A binder for this site on a bacterial DUF3024 domain-containing protein had to cover exposed aromatic and aliphatic side chains while also accommodating charged groups and the polar backbone of several loops. Burying a greasy surface is generally favorable, whereas burying a polar group without a partner is costly. All structures and outcomes given here are a model's predictions, plausible but untested by experiment.

Target sequence: MALTEKQIQEIQVAGESFLQLRRPPEAIRSKLDLIYRIEGQNVLVYEVRPQWDDPAKITETPIAKTTFVQTQNVWKIYWMQADLKWHRYSPKHQVKSIKTFFEVVADDAFSCFFG

Starting minibinder, 94 residues: SERERLLRKAVLLAIKGSDESWKEMIKAIEELAKSGKDKEKAYKKIEKDFLKILKEFDISEEEKEEVLIRFYGALAQVFNPAKKERREILEEYQ

Predicted structure:
């Protein structure tokens, strides 16, 4: 099931506000930056880095994910652990809005997403 | 043994739960990781041993959830390559 156009617009507003708050200083963005992407029913936050052996190649590493569950009308939150798998974010398993997801990631209350 | 001492220290630091304790827990886990050549086996054994020692403590379920999230966060800082590299990049700019 695809996200609605209204949902996409809400994601874009919240995501741009999140980036304005959380992107590293412009001086280091060529080494470390943040983006988000809408991928089906998912919204993901990625860290962006140039590869050490080829600066023209960019590595996008997922750090946070949320999935819209239409039947429950909620956004479920996941983070990446040592096993390189998505795990439920136990401090707050789900939220009612995409704005709250981005706030949870930005706050990073337990140092799970950024450290 | 030194390994058992470090594991027990990591458990106590996770229970304590301060920002300083969390940074100390990362250091303890880094020390534990030095002995392993296979990173996947190393973190799995650390996880198993940590959980075993944690059972010795009589803490509430709420406290246990917080201990575990702190532990898995610290474990990710040591063993998730992207998170380790992020920490290294930021240290260069501070």
């Amino acid at each position: 099931m695809a996200l609605t156009e209204k949902q996409i617009q809400e994601i874009q507003v919240a995501g741009e506000s999140f980036l304005q708050l959380r992107r590293p200083p412009e001086a280091i963005r060529s080494k470390l930056d943040l983006i988000y992407r809408i991928e089906g029913q998912n919204v993901l936050v990625y860290e962006v880095r140039p590869q050490w052996d080829d600066p023209a190649k960019i590595t996008e590493t997922p750090i946070a994910k949320t999935t819209f569950v239409q039947t429950q009308n909620v956004w479920k939150i996941y983070w990446m652990q040592a096993d390189l798998k998505w795990h439920r974010y136990s401090p707050k398993h789900q939220v009612k809005s995409i704005k709250t997801f981005f706030e949870v990631v930005a706050d990073d209350a337990f140092s799970c997403f950024f450290g | 043994s030194e390994r058992e001492r470090l594991l027990r220290k990591a458990v106590l630091l996770a229970i304590k739960g301060s920002d300083e304790s969390w940074k100390e827990m990362i250091k303890a886990i880094e020390e534990l990781a030095k002995s392993g050549k296979d990173k996947e086996k190393a973190y799995k054994k650390i996880e198993k041993d940590f959980l075993k020692i944690l059972k010795e403590f009589d803490i509430s379920e709420e406290e246990k959830e917080e201990v575990l999230i702190r532990f898995y966060g610290a474990l990710a800082q040591v063993f998730n390559p992207a998170k380790k590299e992020r920490r290294e990049i930021l240290e260069e700019y501070q």

Each candidate was made from, and compared with, the best design so far, called the parent.

The first candidate carried I69->P in the binder's fourth helix, where isoleucine lay against target W79, P91, F110 and C112. Predicted affinity increased, and this design became the parent. Proline kept only P91 and F110, while binder Q77 gained a hydrogen bond to the backbone of target F114. Proline may have adjusted how the helix sat, but the contacts did not clearly explain the gain.

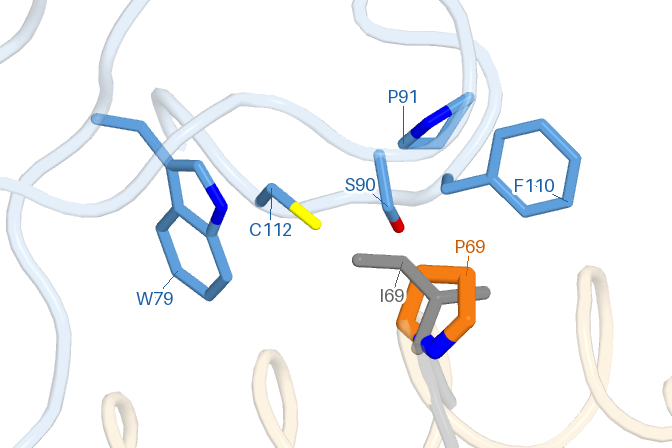
I69->P near target W79, P91, F110 and C112, with the old side chain gray, the new one orange and target residues blue. In every panel, a dashed line is a polar contact in that particular model; only those that persist from model to model count as bonds in the text.

Next came E66->A, I89->M and Y93->E. In the parent, E66 rested on target F110, while in the fifth helix I89 met target L32 and Y93 covered target P25 and I28. The candidate was a poorer predicted binder and was dropped. Methionine still reached L32, but alanine only grazed F110, as glutamate did I28. Binder A82 also lost its backbone hydrogen bond to target R49. Thinner cover of two nonpolar patches probably contributed.

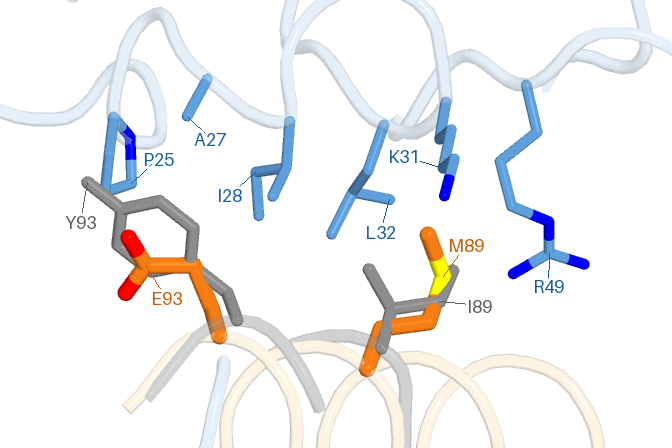
I89->M and Y93->E beside target P25, I28 and L32.

Q77->N shortened the fourth-helix amide that bonded to the backbone of target F114. The change was predicted to be neutral, so the parent stayed. Asparagine merely brushed target F114 and G115, suggesting that this hydrogen bond was worth little, as is common where water can substitute.

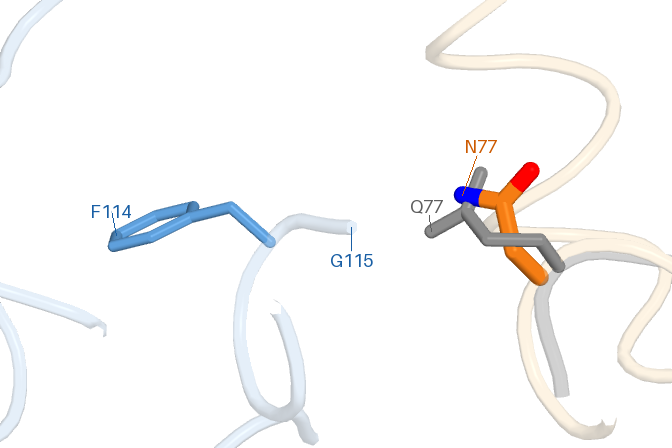
Q77->N next to target F114 and G115.

R86->K was paired with Y93->N, at the tyrosine over target P25 and I28. In the fifth helix, R86 formed a salt bridge with target E47, bonded to the backbone of target F114 and lay against L32 and F114, despite the nearby positive charge of target R22. Predicted affinity decreased sharply, and neither change was kept. Lysine preserved the salt bridge and hydrogen bond but lost the L32 and F114 packing, and asparagine found no lasting partner. Binder Q77, K83 and I89 lost contacts too. Conserving charge was apparently insufficient when two broad, flat side chains went together.

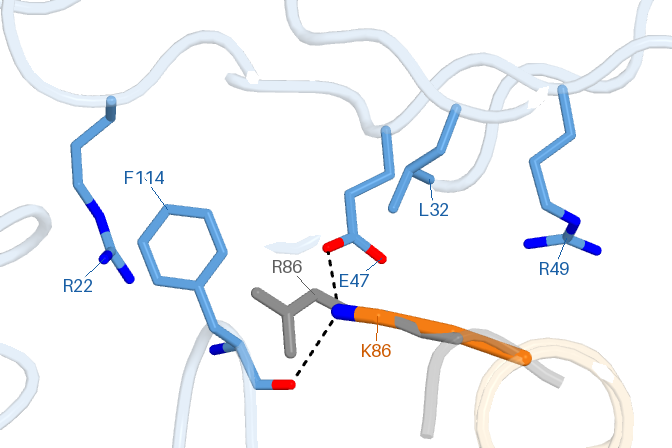
R86->K among target R22, L32, E47 and F114.

Another candidate combined N80->S, K83->H and Y93->T. Binder N80, in the loop before the fifth helix, touched target L84; K83, early in that helix, donated hydrogen bonds to the backbone of target C112 and F113; and Y93 met target P25 and I28. By the model, this design was much less likely to bind, and it was discarded. Serine moved to target A82, histidine leaned on target F114 and bonded to the G115 backbone, and threonine retained only I28. Binder L75 and A76 lost their packing, suggesting a wider disturbance that could not be assigned to one change.

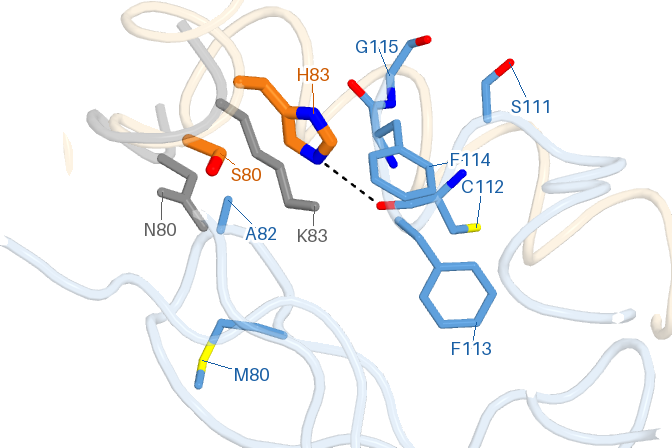
K83->H and N80->S with target A82, C112, F113, F114 and G115.

K83->E, made alone, reversed the charge of the lysine bonded to target C112 and F113. It was predicted to be strongly deleterious and was not retained. The model could not place this binder reliably, leaving no new contacts to interpret. Backbone carbonyls need hydrogen-bond donors, so a likely cause was that glutamate offered them only more electron-rich oxygens.

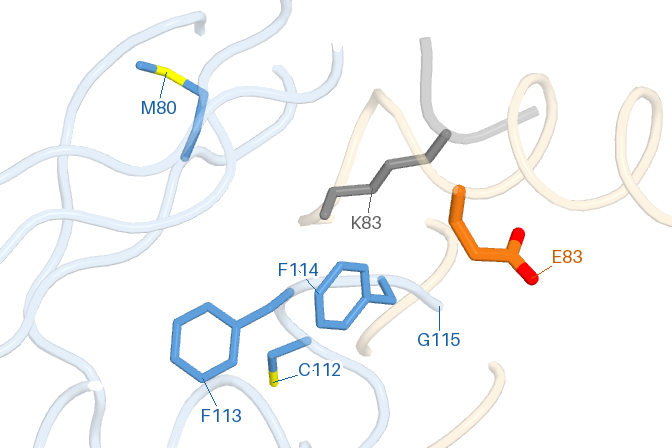
K83->E near target M80, C112 and F113.

I89->A, L90->V and Y93->F altered the end of the fifth helix, where I89 and L90 both touched target L32 and Y93 lay on target P25 and I28. The result was a far poorer predicted binder, and the parent stood. Alanine only skimmed target R49, and neither valine nor phenylalanine held a steady contact. Binder A82 and E85 also lost interactions with R49. Shrinking two aliphatic side chains together may have loosened this end of the helix.

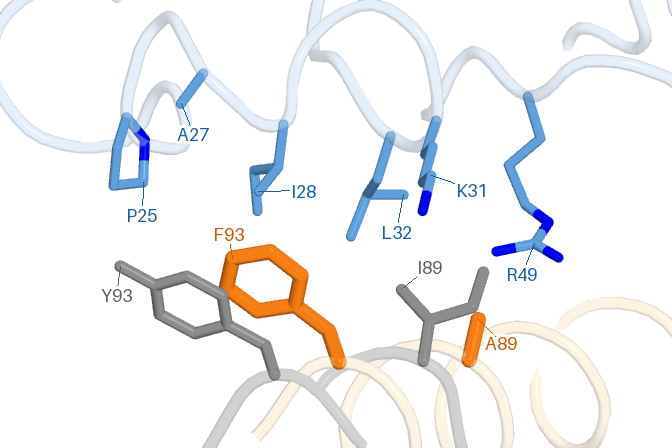
Y93->F and I89->A with target P25, I28, L32 and R49.

E61->D and G73->A both fell in the fourth helix. E61 had no persistent target contact, and G73 lightly touched target W79 and S111. The pair was predicted to be beneficial and passed into the new parent. Aspartate remained out of contact, while alanine settled against target S111 and C112. A methyl group can fill a small gap and stabilize a helix, making alanine the plausible contributor, although it was not tested alone.

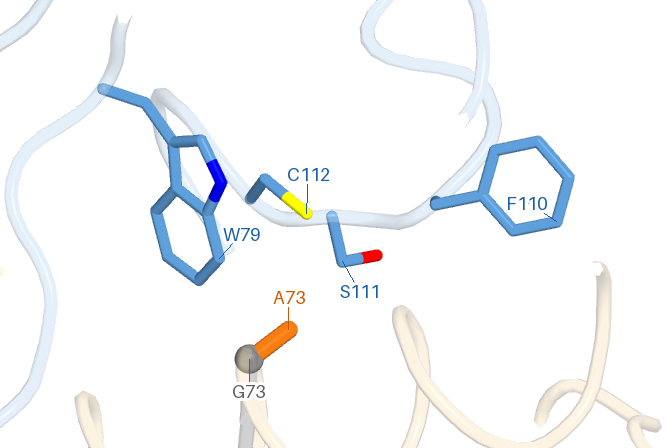
G73->A facing target W79, S111 and C112.

In the binder's second helix, D19->K and L32->I replaced two residues with no regular target partner. Predicted affinity was essentially unchanged, and both were left behind. Lysine formed hydrogen bonds to target S111 and the G115 backbone, while isoleucine made no stable contact. The cost of ordering and desolvating a flexible lysine may have cancelled the new bonds.

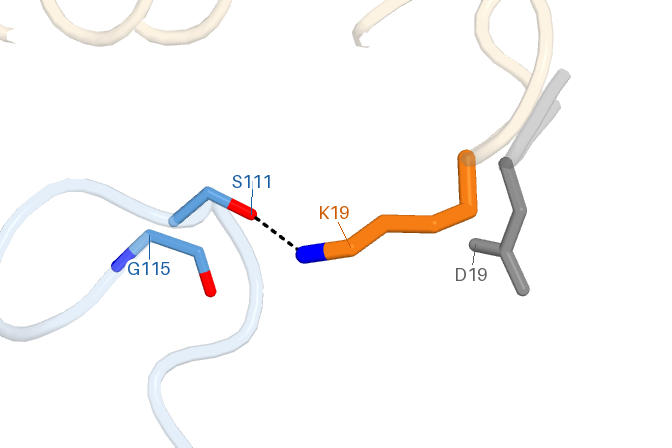
D19->K near target S111 and G115.

D19->K then appeared with W22->H and Y43->W. Unlike the unengaged D19, binder W22 lay against target S111 and G115, and Y43, in the third helix, against target A82 and D83. The candidate was about as likely to bind as the parent, by the model, and did not replace it. Histidine kept S111, tryptophan took over the tyrosine's contacts, and this time lysine found no steady partner. Both aromatic positions seemed to tolerate a different ring.

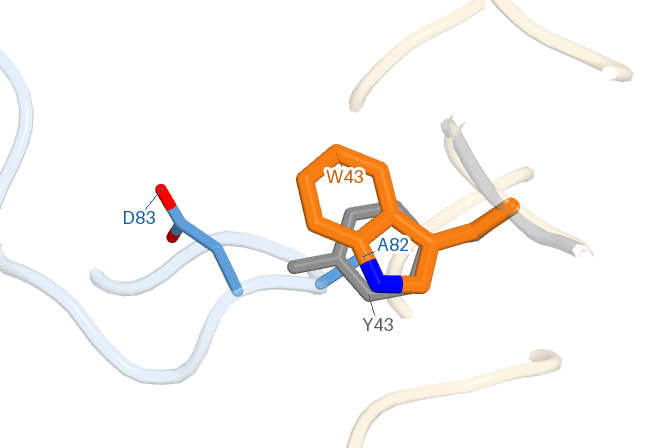
Y43->W beside target A82 and D83.

L90->M exchanged a binder leucine on target L32 for a longer, unbranched side chain. Predicted affinity hardly moved, so leucine stayed. Methionine reached target I28 as well as L32, but its greater flexibility perhaps offset the extra packing.

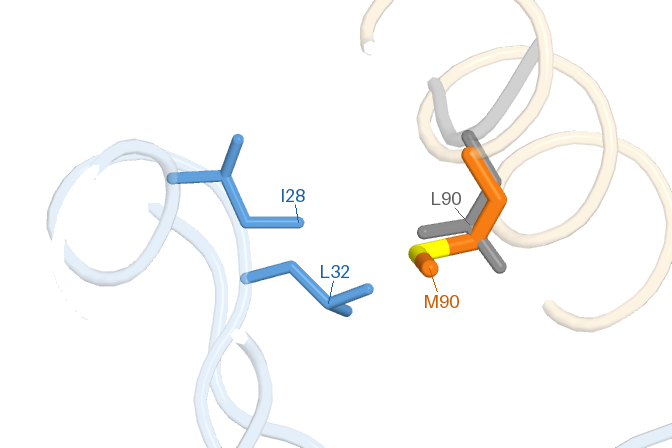
L90->M with target I28 and L32.

At the neighboring position, I89->D put a carboxylate where isoleucine had touched target L32. Predicted affinity decreased greatly, and the change was rejected. Aspartate gave up L32 for a salt bridge with target R49, which already paired with binder E85 in the starting design. The new ion pair probably could not repay the loss of nonpolar burial.

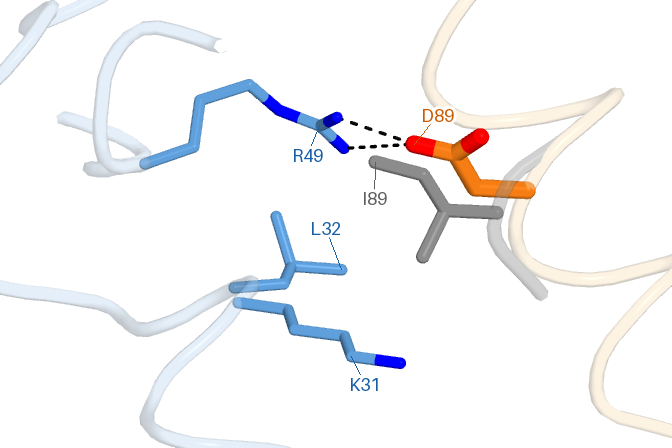
I89->D among target K31, L32 and R49.

W22->H, Y72->L and Q77->S were tried together. In the parent, W22 touched target S111 and G115, Y72 in the fourth helix lay across target W79 and Q81, and Q77 by now only grazed target F114 and G115. This was a better predicted binder, and all three changes were carried forward. Histidine kept both contacts, leucine kept W79, and serine bonded to the G115 backbone. Binder R70 also came to rest on target F110, while K83 lost its bond to target F113. Smaller side chains may have allowed a closer fit, though their separate contributions were unresolved.

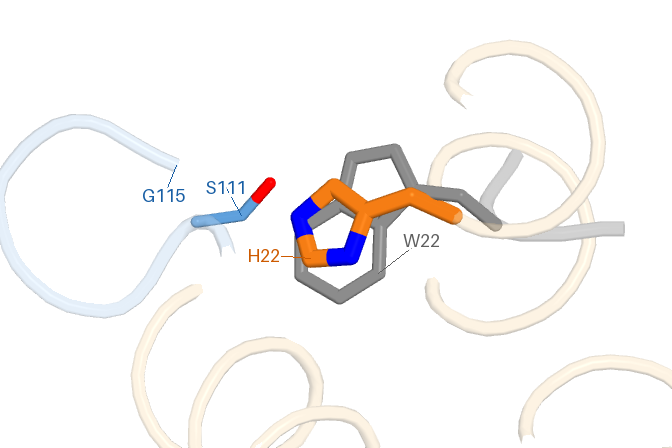
W22->H next to target S111 and G115.

Y93->F, on its own, removed the hydroxyl from the binder ring covering target P25 and I28. The model rated it neutral, and tyrosine was retained. Phenylalanine still lay on I28, so the hydroxyl seemed dispensable. This pointed to I89->A and L90->V as the likelier trouble in the earlier combination, although the parent had since changed.

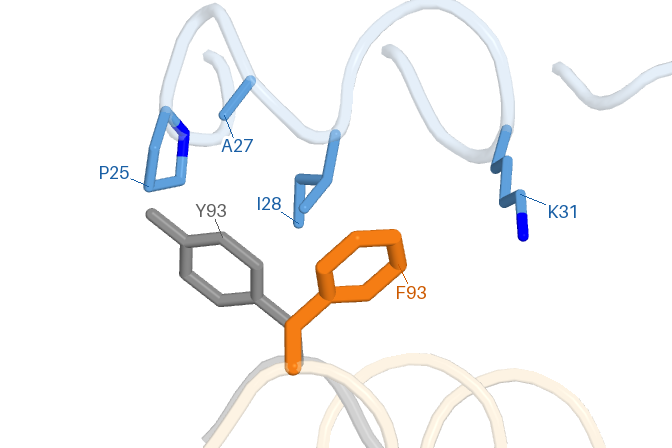
Y93->F near target P25, A27, I28 and K31.

Y43->R, P69->N and R87->S spanned three binder helices. Y43 touched target A82 and D83, P69 sat on target P91 and F110, and R87 had no lasting contact. The set was predicted to be highly deleterious and was dropped. Arginine and asparagine preserved the old packing, asparagine added a hydrogen bond to target S90, and the new serine stayed unengaged. Binder S77 lost its bond to target G115. A polar amide against nonpolar rings may have been costly, but the contacts did not account for so large a decline.

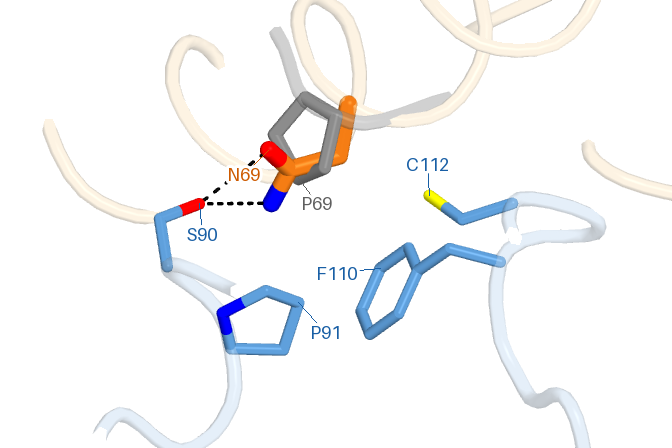
P69->N with target S90, P91 and F110.

Y43->R was also combined with P69->I and L72->K. The tyrosine had met target A82 and D83, the proline target P91 and F110, and the leucine target W79. Predicted affinity stayed about level, leaving the parent in place. Each replacement kept those partners, lysine presumably using its methylene chain or its charge against the W79 ring. Arginine at 43 was thus tolerable here, and proline at 69 was not essential, although opposing effects could have cancelled.

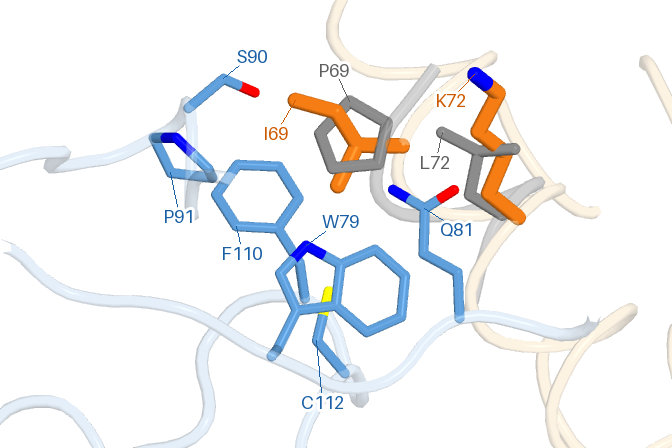
P69->I and L72->K beside target W79, P91 and F110.

The best design overall carried W22->H, E61->D, I69->P, Y72->L, G73->A and Q77->S. It was a far better predicted binder than the starting design, with a confidently modelled interface.

Final sequence: SERERLLRKAVLLAIKGSDESHKEMIKAIEELAKSGKDKEKAYKKIEKDFLKILKEFDISDEEKEEVLPRFLAALASVFNPAKKERREILEEYQ

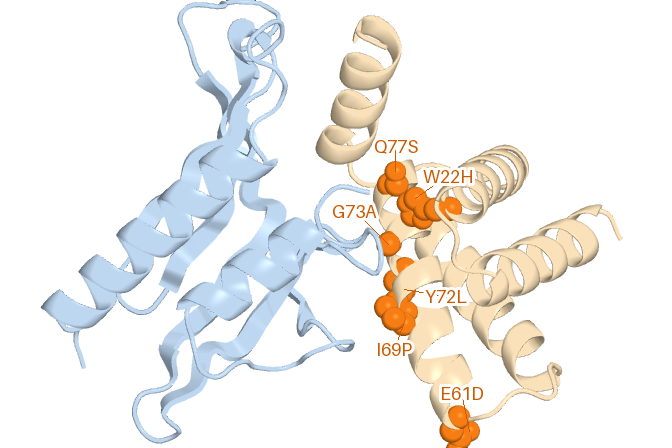
The whole final complex, with the target pale blue, the binder pale orange and side chains that differ from the start as orange spheres.

Taken together, the predictions favored preserving the binder's fifth helix: lysine at 83 to donate hydrogen bonds to the target backbone around C112, arginine at 86 to engage target E47 and F114, sizeable nonpolar side chains at 89 and 90 for target L32, and an aromatic ring at 93 for target I28. Along the fourth helix they favored compact residues, with proline at 69 on target P91 and F110, leucine at 72 on W79, alanine at 73 on S111 and C112, and serine at 77 by G115. The evidence for binder positions 72, 73 and 86, and for serine at 77, came only from combined changes, while positions 22 and 43 appeared permissive. The predictions argued against acidic residues at binder positions 83 and 89, against trimming several nonpolar contacts at once, and against assuming that an added hydrogen bond or salt bridge would pay for itself.